Engineer: The target is a prepilin-type cleavage/methylation domain-containing protein, possibly just one domain of it. The site consists of several strands and their neighbouring loops.

Target sequence: MAITQAMCTSFKTELLQGVHNFYNGSGGGSAGTGATFKIALYTSSATLGATTTAYATTNETTGTAYNAGGNSLTNVTPTSSGTTAFTDFADTTWSTSTITARGALIYNSTQSNKAVAVLDFGSDKSSSSGDFTIQFPTADSSNAIIRIA

Starting minibinder: QVLELLKIFVLYDEKDKKDKDKDKKDDKKGKGKDDKDKDRDRARPVTIYIVNSEDELKELMKRLLKKNGKNADRLRKQYDELLAKFQQ

In silico complex, binder last:
């Protein structure tokens, strides 16, 4: 059992099918309405990786200020710079929490909880009556969490 | 060509930050309460940094070392391990 960092294989297939819309808000016309993505936290007992296809509650983190399913994320509307397209998320925090997590799953709650990516924190990370923050990369063509070049 | 790099996070642990700032004169060894050390660990935030480029990893490391020089060796070990993953 292990948490292995990966962009989920099903997510890549689903991008080609047009399943995942990262627009922030209602774009109108061909942009459509962006999905709500969420990030859920998992303990060291979880098995997550490239073959994960959807959110599941098995071995999800529990604790003060954490609710099953995790936090809703704020999308950075996809755009491009040069020949690279990119998207990202705003930072997210479980305020005044007491939780331990070994990794996370980003998933699409608008589209049947389909998995996007698994994050491996490398070791157990804990807050105790304090903020548990995930800080996403700078949203640009060099640094963003999801880029297509 | 598609690059999907979800490679790196760098943990900033508030507990390690506190340990870094103790100059360790031991001046307050019995400053009343050895149990006080447990109280100092009671409110512990944690920040997990997702980085998806070597350059941002370098800039993050520079910031963290400026803030907390005491654990520089631990931070450099983390950096070296993470940088090696980027090179694969």
């Amino acid at each position: 059992m292990a948490i292995t960092q990966a962009m989920c294989t099903s997510f890549k297939t689903e991008l080609l099918q047009g399943v995942h819309n990262f627009y922030n808000g209602s774009g109108g016309g061909s942009a459509g309405t962006g999905a709500t993505f969420k990030i859920a936290l998992y303990t060291s007992s979880a098995t997550l990786g490239a073959t994960t296809t959807a959110y599941a509650t098995t071995n999800e983190t529990t604790g003060t200020a954490y609710n099953a399913g995790g936090n809703s994320l704020t999308n950075v509307t996809p755009t491009s710079s040069g020949t690279t397209a990119f998207t990202d998320f705003a930072d997210t925090t479980w305020s005044t929490s007491t939780i331990t997590a070994r990794g996370a799953l980003i998933y699409n709650s608008t589209q049947s909880n389909k998995a996007v990516a698994v994050l491996d924190f490398g070791s157990d990370k804990s807050s105790s009556s304090g903020d548990f923050t995930i800080q996403f990369p700078t949203a640009d063509s060099s640094n963003a969490i999801i880029r297509i070049a | 060509q598609v690059l999907e790099l979800l490679k790196i996070f760098v943990l900033y642990d508030e507990k390690d930050k506190k340990d870094k700032d103790k100059d360790k004169k031991d001046d307050k060894k019995g400053k009343g309460k050895d149990d006080k050390d447990k109280d100092r660990d009671r409110a512990r935030p944690v920040t997990i940094y997702i980085v998806n480029s070597e350059d941002e990893l370098k800039e993050l490391m520079k910031r963290l070392l400026k803030k907390n020089g005491k654990n520089a060796d631990r931070l450099r070990k983390q950096y070296d391990e993470l940088l090696a993953k980027f090179q694969q």

How do they fit together?

Analyst: Every structure and outcome here is computed rather than measured, with binding predicted from a model's interface score. Binder residues 44 to 50 form a strand that hydrogen-bonds, backbone to backbone, with target S128, D131, T133 and Q135. Binder L6 lies near the target's N-terminus, while binder N52, S53 and E56 meet the target loop around N143.

Engineer: What does P45S/I50L/N52R/E56M do?

Analyst: Binder P45 touches target D131, and I50 sits among target L119, I134, F136, P137 and I145. N52 hydrogen-bonds to the backbone of target A144 and I145, and E56 to target T138. The variant is superior by the score and becomes the template, the design that further mutations build on. S45 adds a bond to the D131 backbone, and R52 keeps the asparagine's side-chain bonds while reaching target N143 and R147. L50 loses I145 and M56 loses T138. The gains may outweigh those losses, but no mutation is isolated.

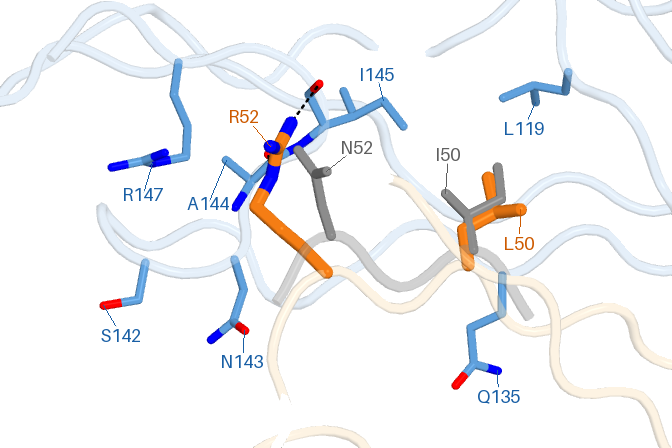
I50L and N52R near target L119, Q135 and S142 to I145, with old side chains gray, new ones orange and target residues blue. Here and below, any dashes link polar atoms that lie close in one sampled model; the text follows the consensus of the predictions, so the two can differ.

Engineer: And L3I/L5N?

Analyst: L3 only grazes target K12, and L5 has no steady partner. The modelled interaction gets stronger, so both mutations join the template. I3 settles against target Q5, A6, M7, A117 and I145, with a backbone hydrogen bond to Q5. N5 remains free, so the likelier cause is isoleucine covering this largely nonpolar patch.

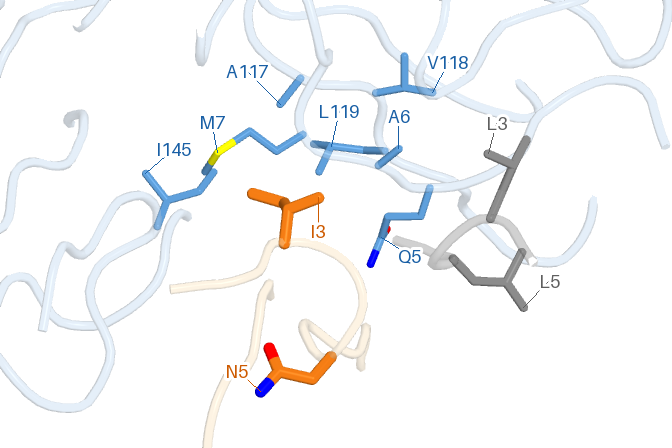
L3I and L5N, with the old binder laid onto the new pose, near target Q5, M7, A117 and I145.

Engineer: How about I3L/R42T/V46W/M56L?

Analyst: I3 occupies that patch, R42 brushes target S128, V46 rests on target S126 and F132, and M56 on target P137 and N143. This variant is far inferior by the score. L3 moves toward target K12 and L15, and W46 leaves F132 for target K125. Tryptophan may be too bulky, though the displaced residue 3 could matter too.

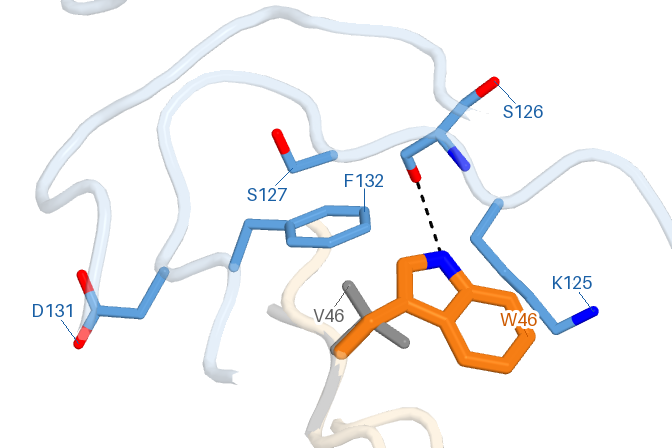
V46W beside target K125, S126 and F132.

Engineer: What happens with V10A/A43V/M56E?

Analyst: V10 touches target K125, A43 skims target S128 and S129, and M56 meets target P137 and N143. The modelled interaction gets weaker. A10 still reaches K125 and E56 regains hydrogen bonds to target T138, though binder V46 loses target S126. The contacts offer no clear explanation.

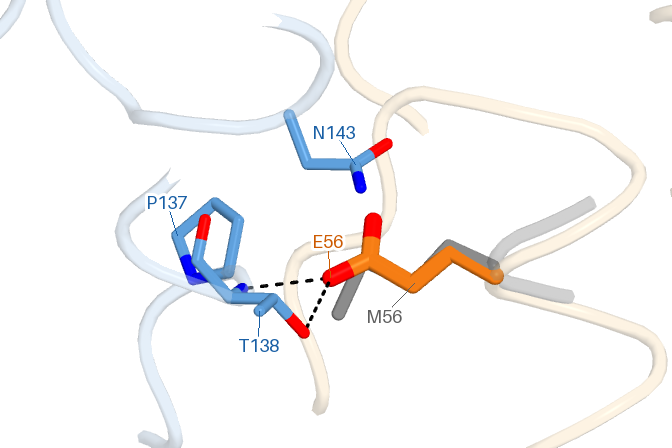
M56E with target P137, T138 and N143.

Engineer: And L6I/R52K/S53P?

Analyst: L6 contacts target Q5 and I145, R52 bonds to the target backbone from N143 to I145, and S53 bonds to N143. The modelled interaction gets much weaker. I6 keeps I145, but K52 bonds only to target S142, P53 has no steady contact, and binder M56 loses its partners. Lysine lacks arginine's broad array of hydrogen-bond donors and proline has none, which plausibly loosens the hold on this loop.

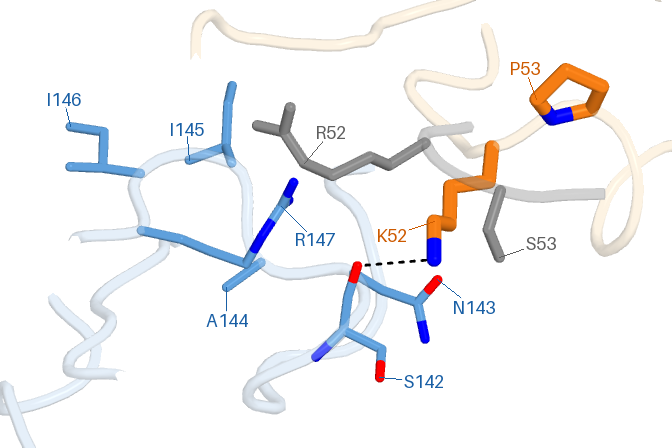
R52K and S53P along target S142 to R147.

Engineer: What comes of Y12F/L50Y/M56K?

Analyst: Y12 bonds to the backbone of target S126, L50 nestles among target L119, I134, F136 and P137, and M56 also covers P137. By the score, the variant is far inferior. F12 lacks the hydroxyl for that bond, Y50 trades F136 and P137 for target D120 and F121, and K56 loses P137 too. Uncovering that nonpolar proline may be part of the cost.

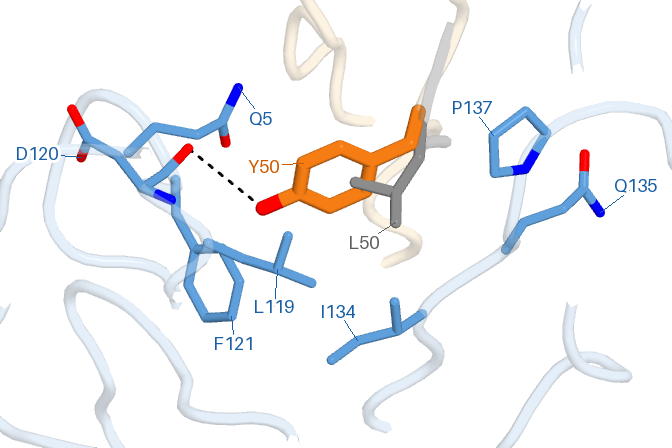
L50Y among target L119, D120, F121, I134 and P137.

Engineer: How does R44S/V46H fare?

Analyst: R44 pairs its backbone with target S128, and V46 lies against target S126 and F132. The modelled interaction gets far weaker. S44 preserves the pairing, whereas H46 leaves F132 for target K125, and binder V10 and Y12 lose their contacts. The larger ring may crowd those neighbours.

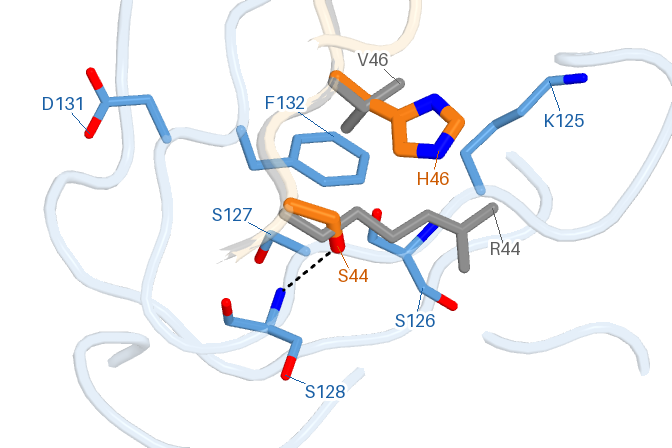
V46H and R44S near target K125, S126, S128 and F132.

Engineer: And the same histidine in V10A/V46H?

Analyst: In the template, V10 touches target K125, with V46 on target S126 and F132. This is much inferior by the score. A10 keeps K125, and H46 bonds to the S126 backbone but loses F132, while binder Y12 loses its own bond to S126. As the mutation shared with the previous variant, V46H is the main suspect.

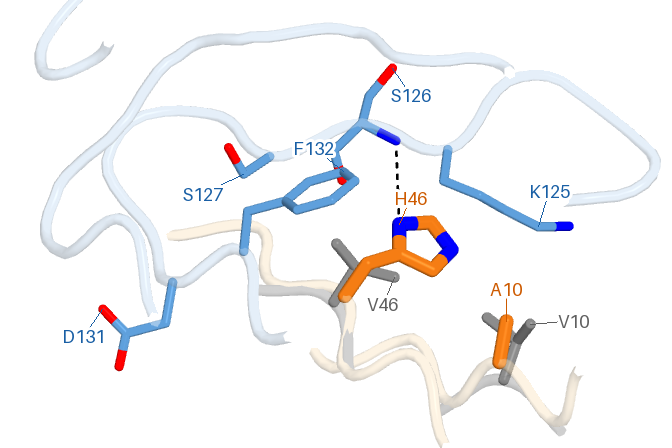
V46H and V10A with target K125, S126 and F132.

Engineer: What about V10S/Y12L/A43S?

Analyst: V10 leans on target K125, Y12 bonds to target S126, and A43 lightly touches target S128 and S129. The variant is inferior by the score. S10 adds a hydrogen bond to K125 and S43 rests on S129, but leucine cannot make tyrosine's bond. That loss may outweigh the additions.

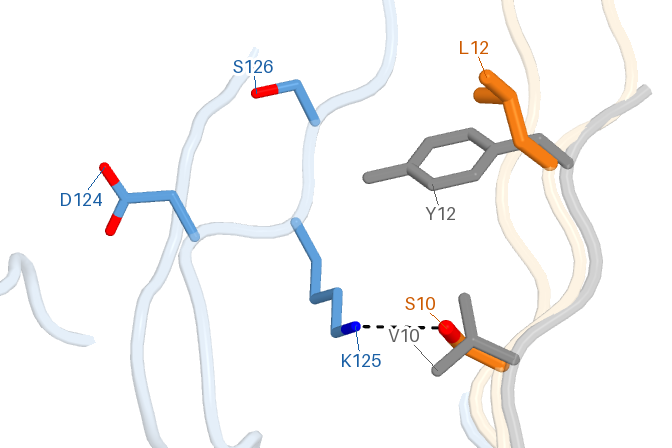
V10S and Y12L beside target D124, K125 and S126.

Engineer: What does S45A/I48E/Y49N give?

Analyst: S45 bonds to target D131, I48 sits against target F121, K125 and F132, and Y49 lies on target Q135. The modelled interaction gets much weaker. No reliable pose emerges, so the new contacts are unknown. Burying glutamate's charge beside two phenylalanines would probably be costly.

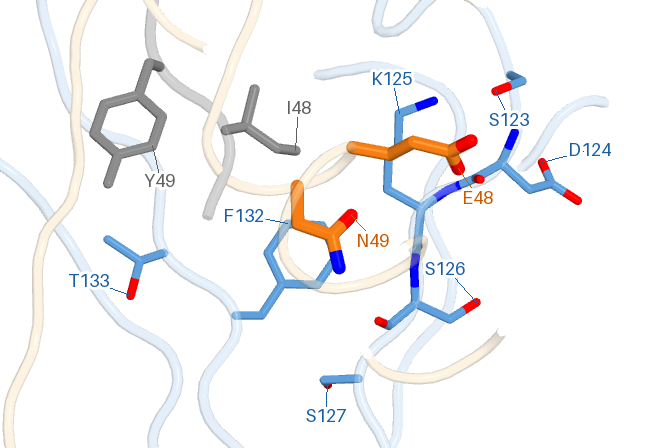
I48E and Y49N, laid onto the template's pose, near target K125, F132 and T133.

Engineer: And V46Q/Y49L?

Analyst: V46 meets target S126 and F132, and Y49 meets target Q135. The result is far inferior by the score. L49 keeps Q135, and Q46 keeps F132, so losing F132 cannot explain every result at 46. Like tryptophan and histidine, glutamine reaches target K125 and bonds to the S126 backbone while binder Y12 loses its bond there. This suggests that larger residues compete with their neighbours.

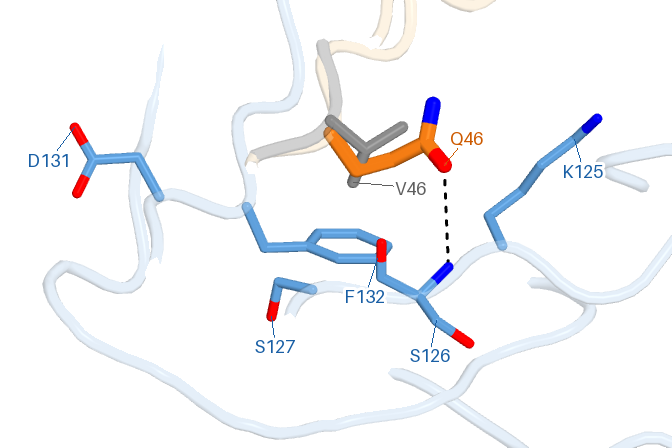
V46Q next to target K125, S126 and F132.

Engineer: How about S45N/V46K/I48K/Y49F?

Analyst: S45 and Y49 touch target D131 and Q135 respectively, while V46 and I48 share target F132. The modelled interaction gets far weaker, and the binder cannot be placed with confidence. Two lysines probably suit this nonpolar surface poorly, especially beside the positive charge of target K125.

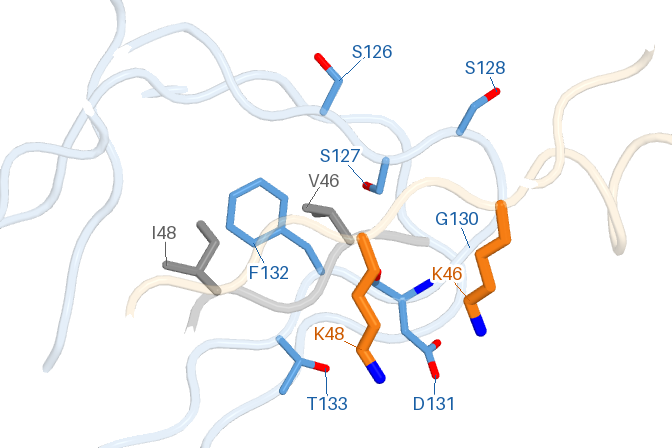
I48K and V46K, laid onto the template's pose, near target S126, D131, F132 and T133.

Engineer: What follows from E4I/A43T/I48G?

Analyst: E4 touches target A6, A43 grazes target S128 and S129, and I48 covers target F121, K125 and F132. The variant is much inferior by the score. The pose shifts, and I4 meets target M7 and I148. G48 retains the backbone bonds but has no side chain to bury, suggesting that strand pairing alone is insufficient.

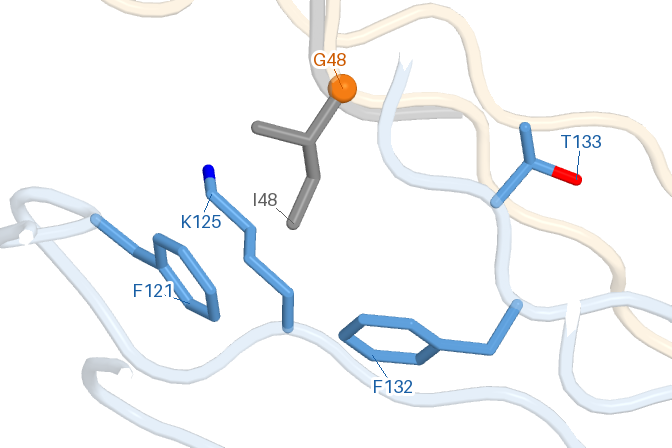
I48G with target F121, K125, F132 and T133.

Engineer: And I3L/L6R/R52H?

Analyst: I3 and L6 both contact target Q5 and I145, and R52 bonds along target N143 to I145. The modelled interaction gets weaker by a wide margin. L3 touches only target I148, R6 has no stable partner, and H52 keeps its bond only to target A144. Both the N-terminal and loop contacts erode, so the cause may be shared.

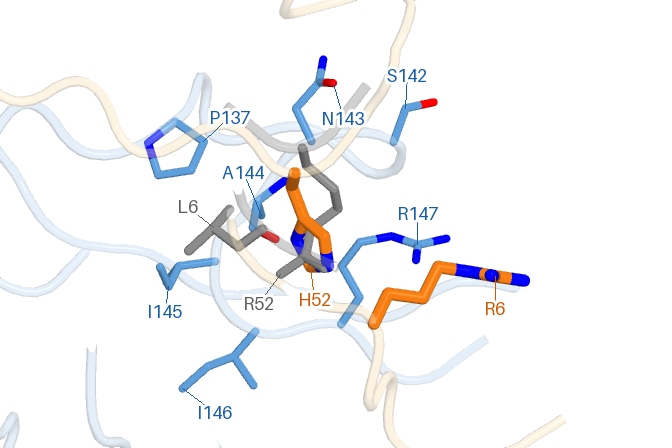
R52H and L6R with target P137 and S142 to R147.

Engineer: What about V2N/L6V/A43V?

Analyst: V2 has no steady partner, L6 contacts target Q5 and I145, and A43 skims target S128 and S129. This variant is superior by the score and becomes the template. N2 lies against target M7 and bonds to the backbone of target R147, V6 keeps leucine's contacts, and V43 rests on S129. The gain plausibly comes from extending the interface's edges while preserving its centre.

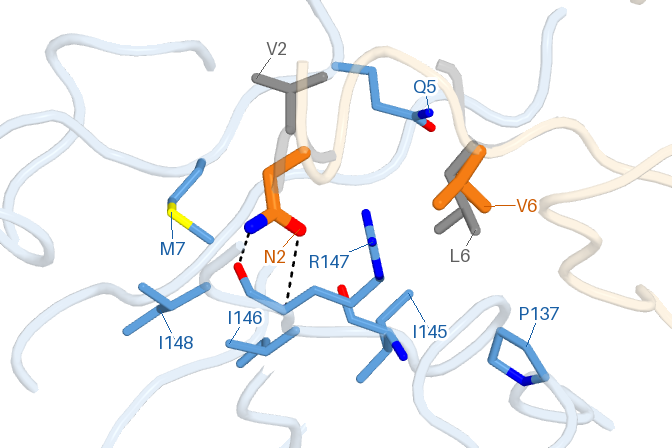
L6V and V2N near target Q5, M7, I145 and R147.

Engineer: How does V10M/Y12E/S45P/R52W compare?

Analyst: V10 touches target K125. Y12 bonds to the backbone of target S126, S45 to that of target D131, and R52 to that of target A144 and I145. The modelled interaction gets much weaker. M10 keeps K125 and W52 still lies on target N143 and R147, but all those hydrogen bonds disappear, which probably accounts for much of the drop.

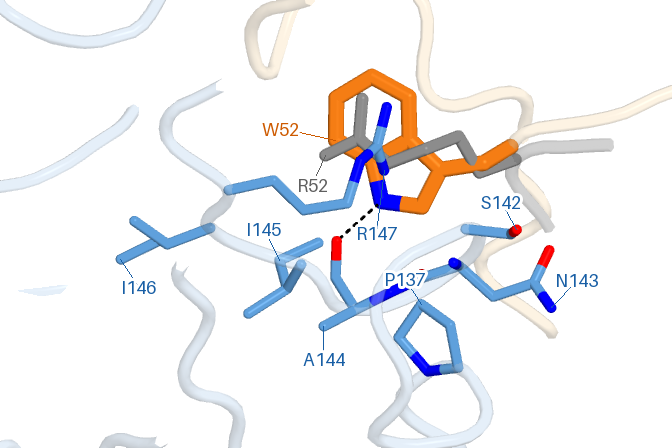
R52W beside target N143, A144, I145 and R147.

Engineer: And R44S/N68Y/E81K?

Analyst: R44 pairs with target S128 through its backbone, while binder N68 and E81 have no steady target contact. The modelled interaction is about unchanged, and the template stays. S44 keeps the pairing and the other two remain free, so these side chains seem to matter little.

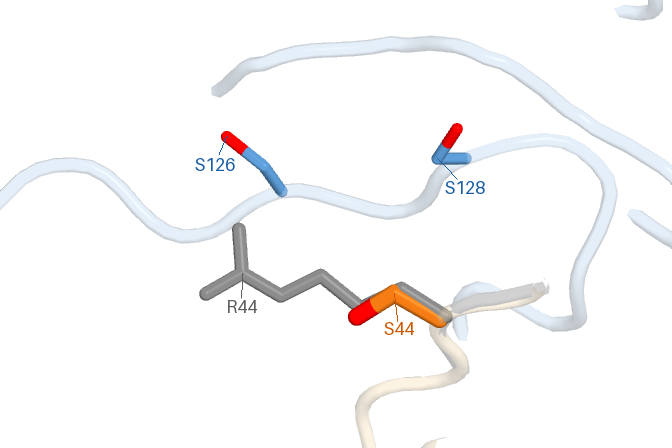
R44S with target S126 and S128.

Engineer: What does I3M/V43T do?

Analyst: I3 occupies the patch around target M7, and V43 touches target S129. The variant is roughly level by the score and is not carried forward. M3 keeps isoleucine's contacts except target I145, and T43 keeps S129. Both appear to be adequate substitutes.

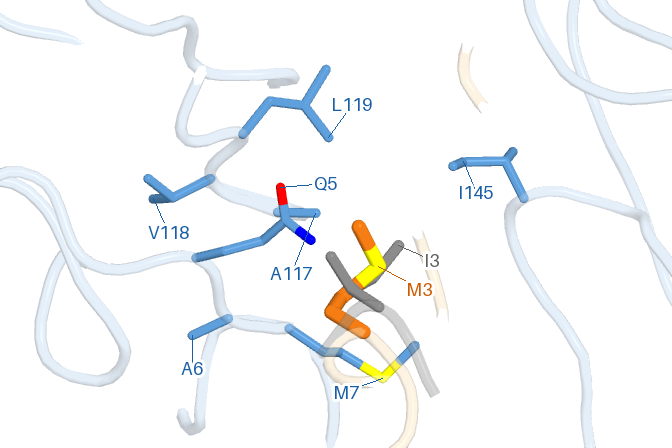
I3M among target Q5, A6, M7, A117 and I145.

Engineer: And V43Q/S45K/Y49Q?

Analyst: V43 rests on target S129, S45 bonds to target D131, and Y49 lies on target Q135. This is inferior by the score. Q43 makes only glancing contact, K45 touches target G130 and D131 without the bond, and Q49 bonds to the backbone of target Q135 and F136. Binder V10 and Y12 also lose their contacts, and the new bonds apparently do not compensate.

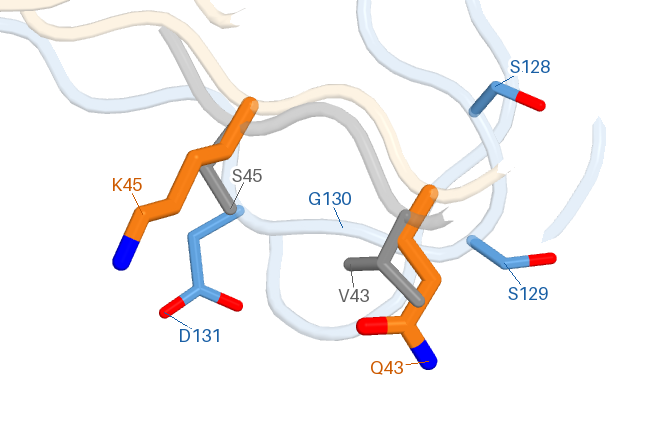
S45K and V43Q along target S128 to D131.

Engineer: Which design comes out best overall?

Analyst: The one combining P45S/I50L/N52R/E56M, L3I/L5N and V2N/L6V/A43V. It is far superior to the start by the score, and its interface is confidently predicted.

Final sequence: QNIENVKIFVLYDEKDKKDKDKDKKDDKKGKGKDDKDKDRDRVRSVTIYLVRSEDMLKELMKRLLKKNGKNADRLRKQYDELLAKFQQ

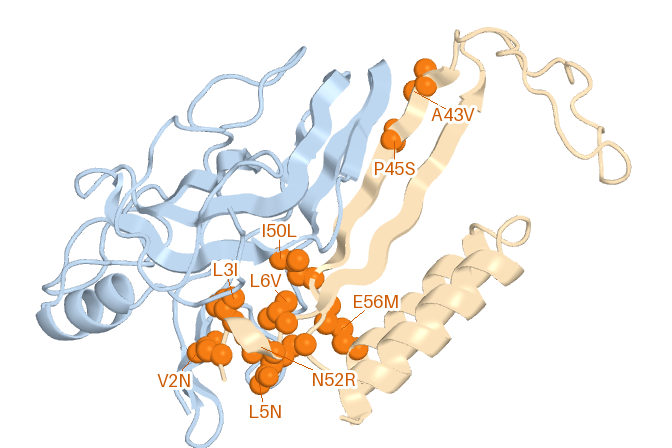
The whole final complex, with the target pale blue, the binder pale orange and side chains that differ from the start as orange spheres.

Engineer: So what does this target want from a binder?

Analyst: The predictions favor a binder strand at 44 to 50 paired with the target backbone, carrying a compact valine at 46, isoleucine at 48 and an aliphatic residue such as leucine at 50. These cover the nonpolar surface around target L119, F121, F132 and I134. Binder position 3 suits isoleucine or methionine against target M7 and A117, supported by asparagine at 2 and valine or leucine at 6.

Around that core, they favor side chains that hydrogen-bond to the target backbone, namely binder Y12, S45 and R52, with binder V10 on target K125 and binder S53 and M56 at target N143. Binder positions 44, 68 and 81 look tolerant. The predictions argue against larger residues at 46, charge or glycine at 48, tyrosine at 50, leucine at 3, and replacements at 52 that give up its bonds to the target loop. Since every variant combines mutations, each single-position preference remains an inference.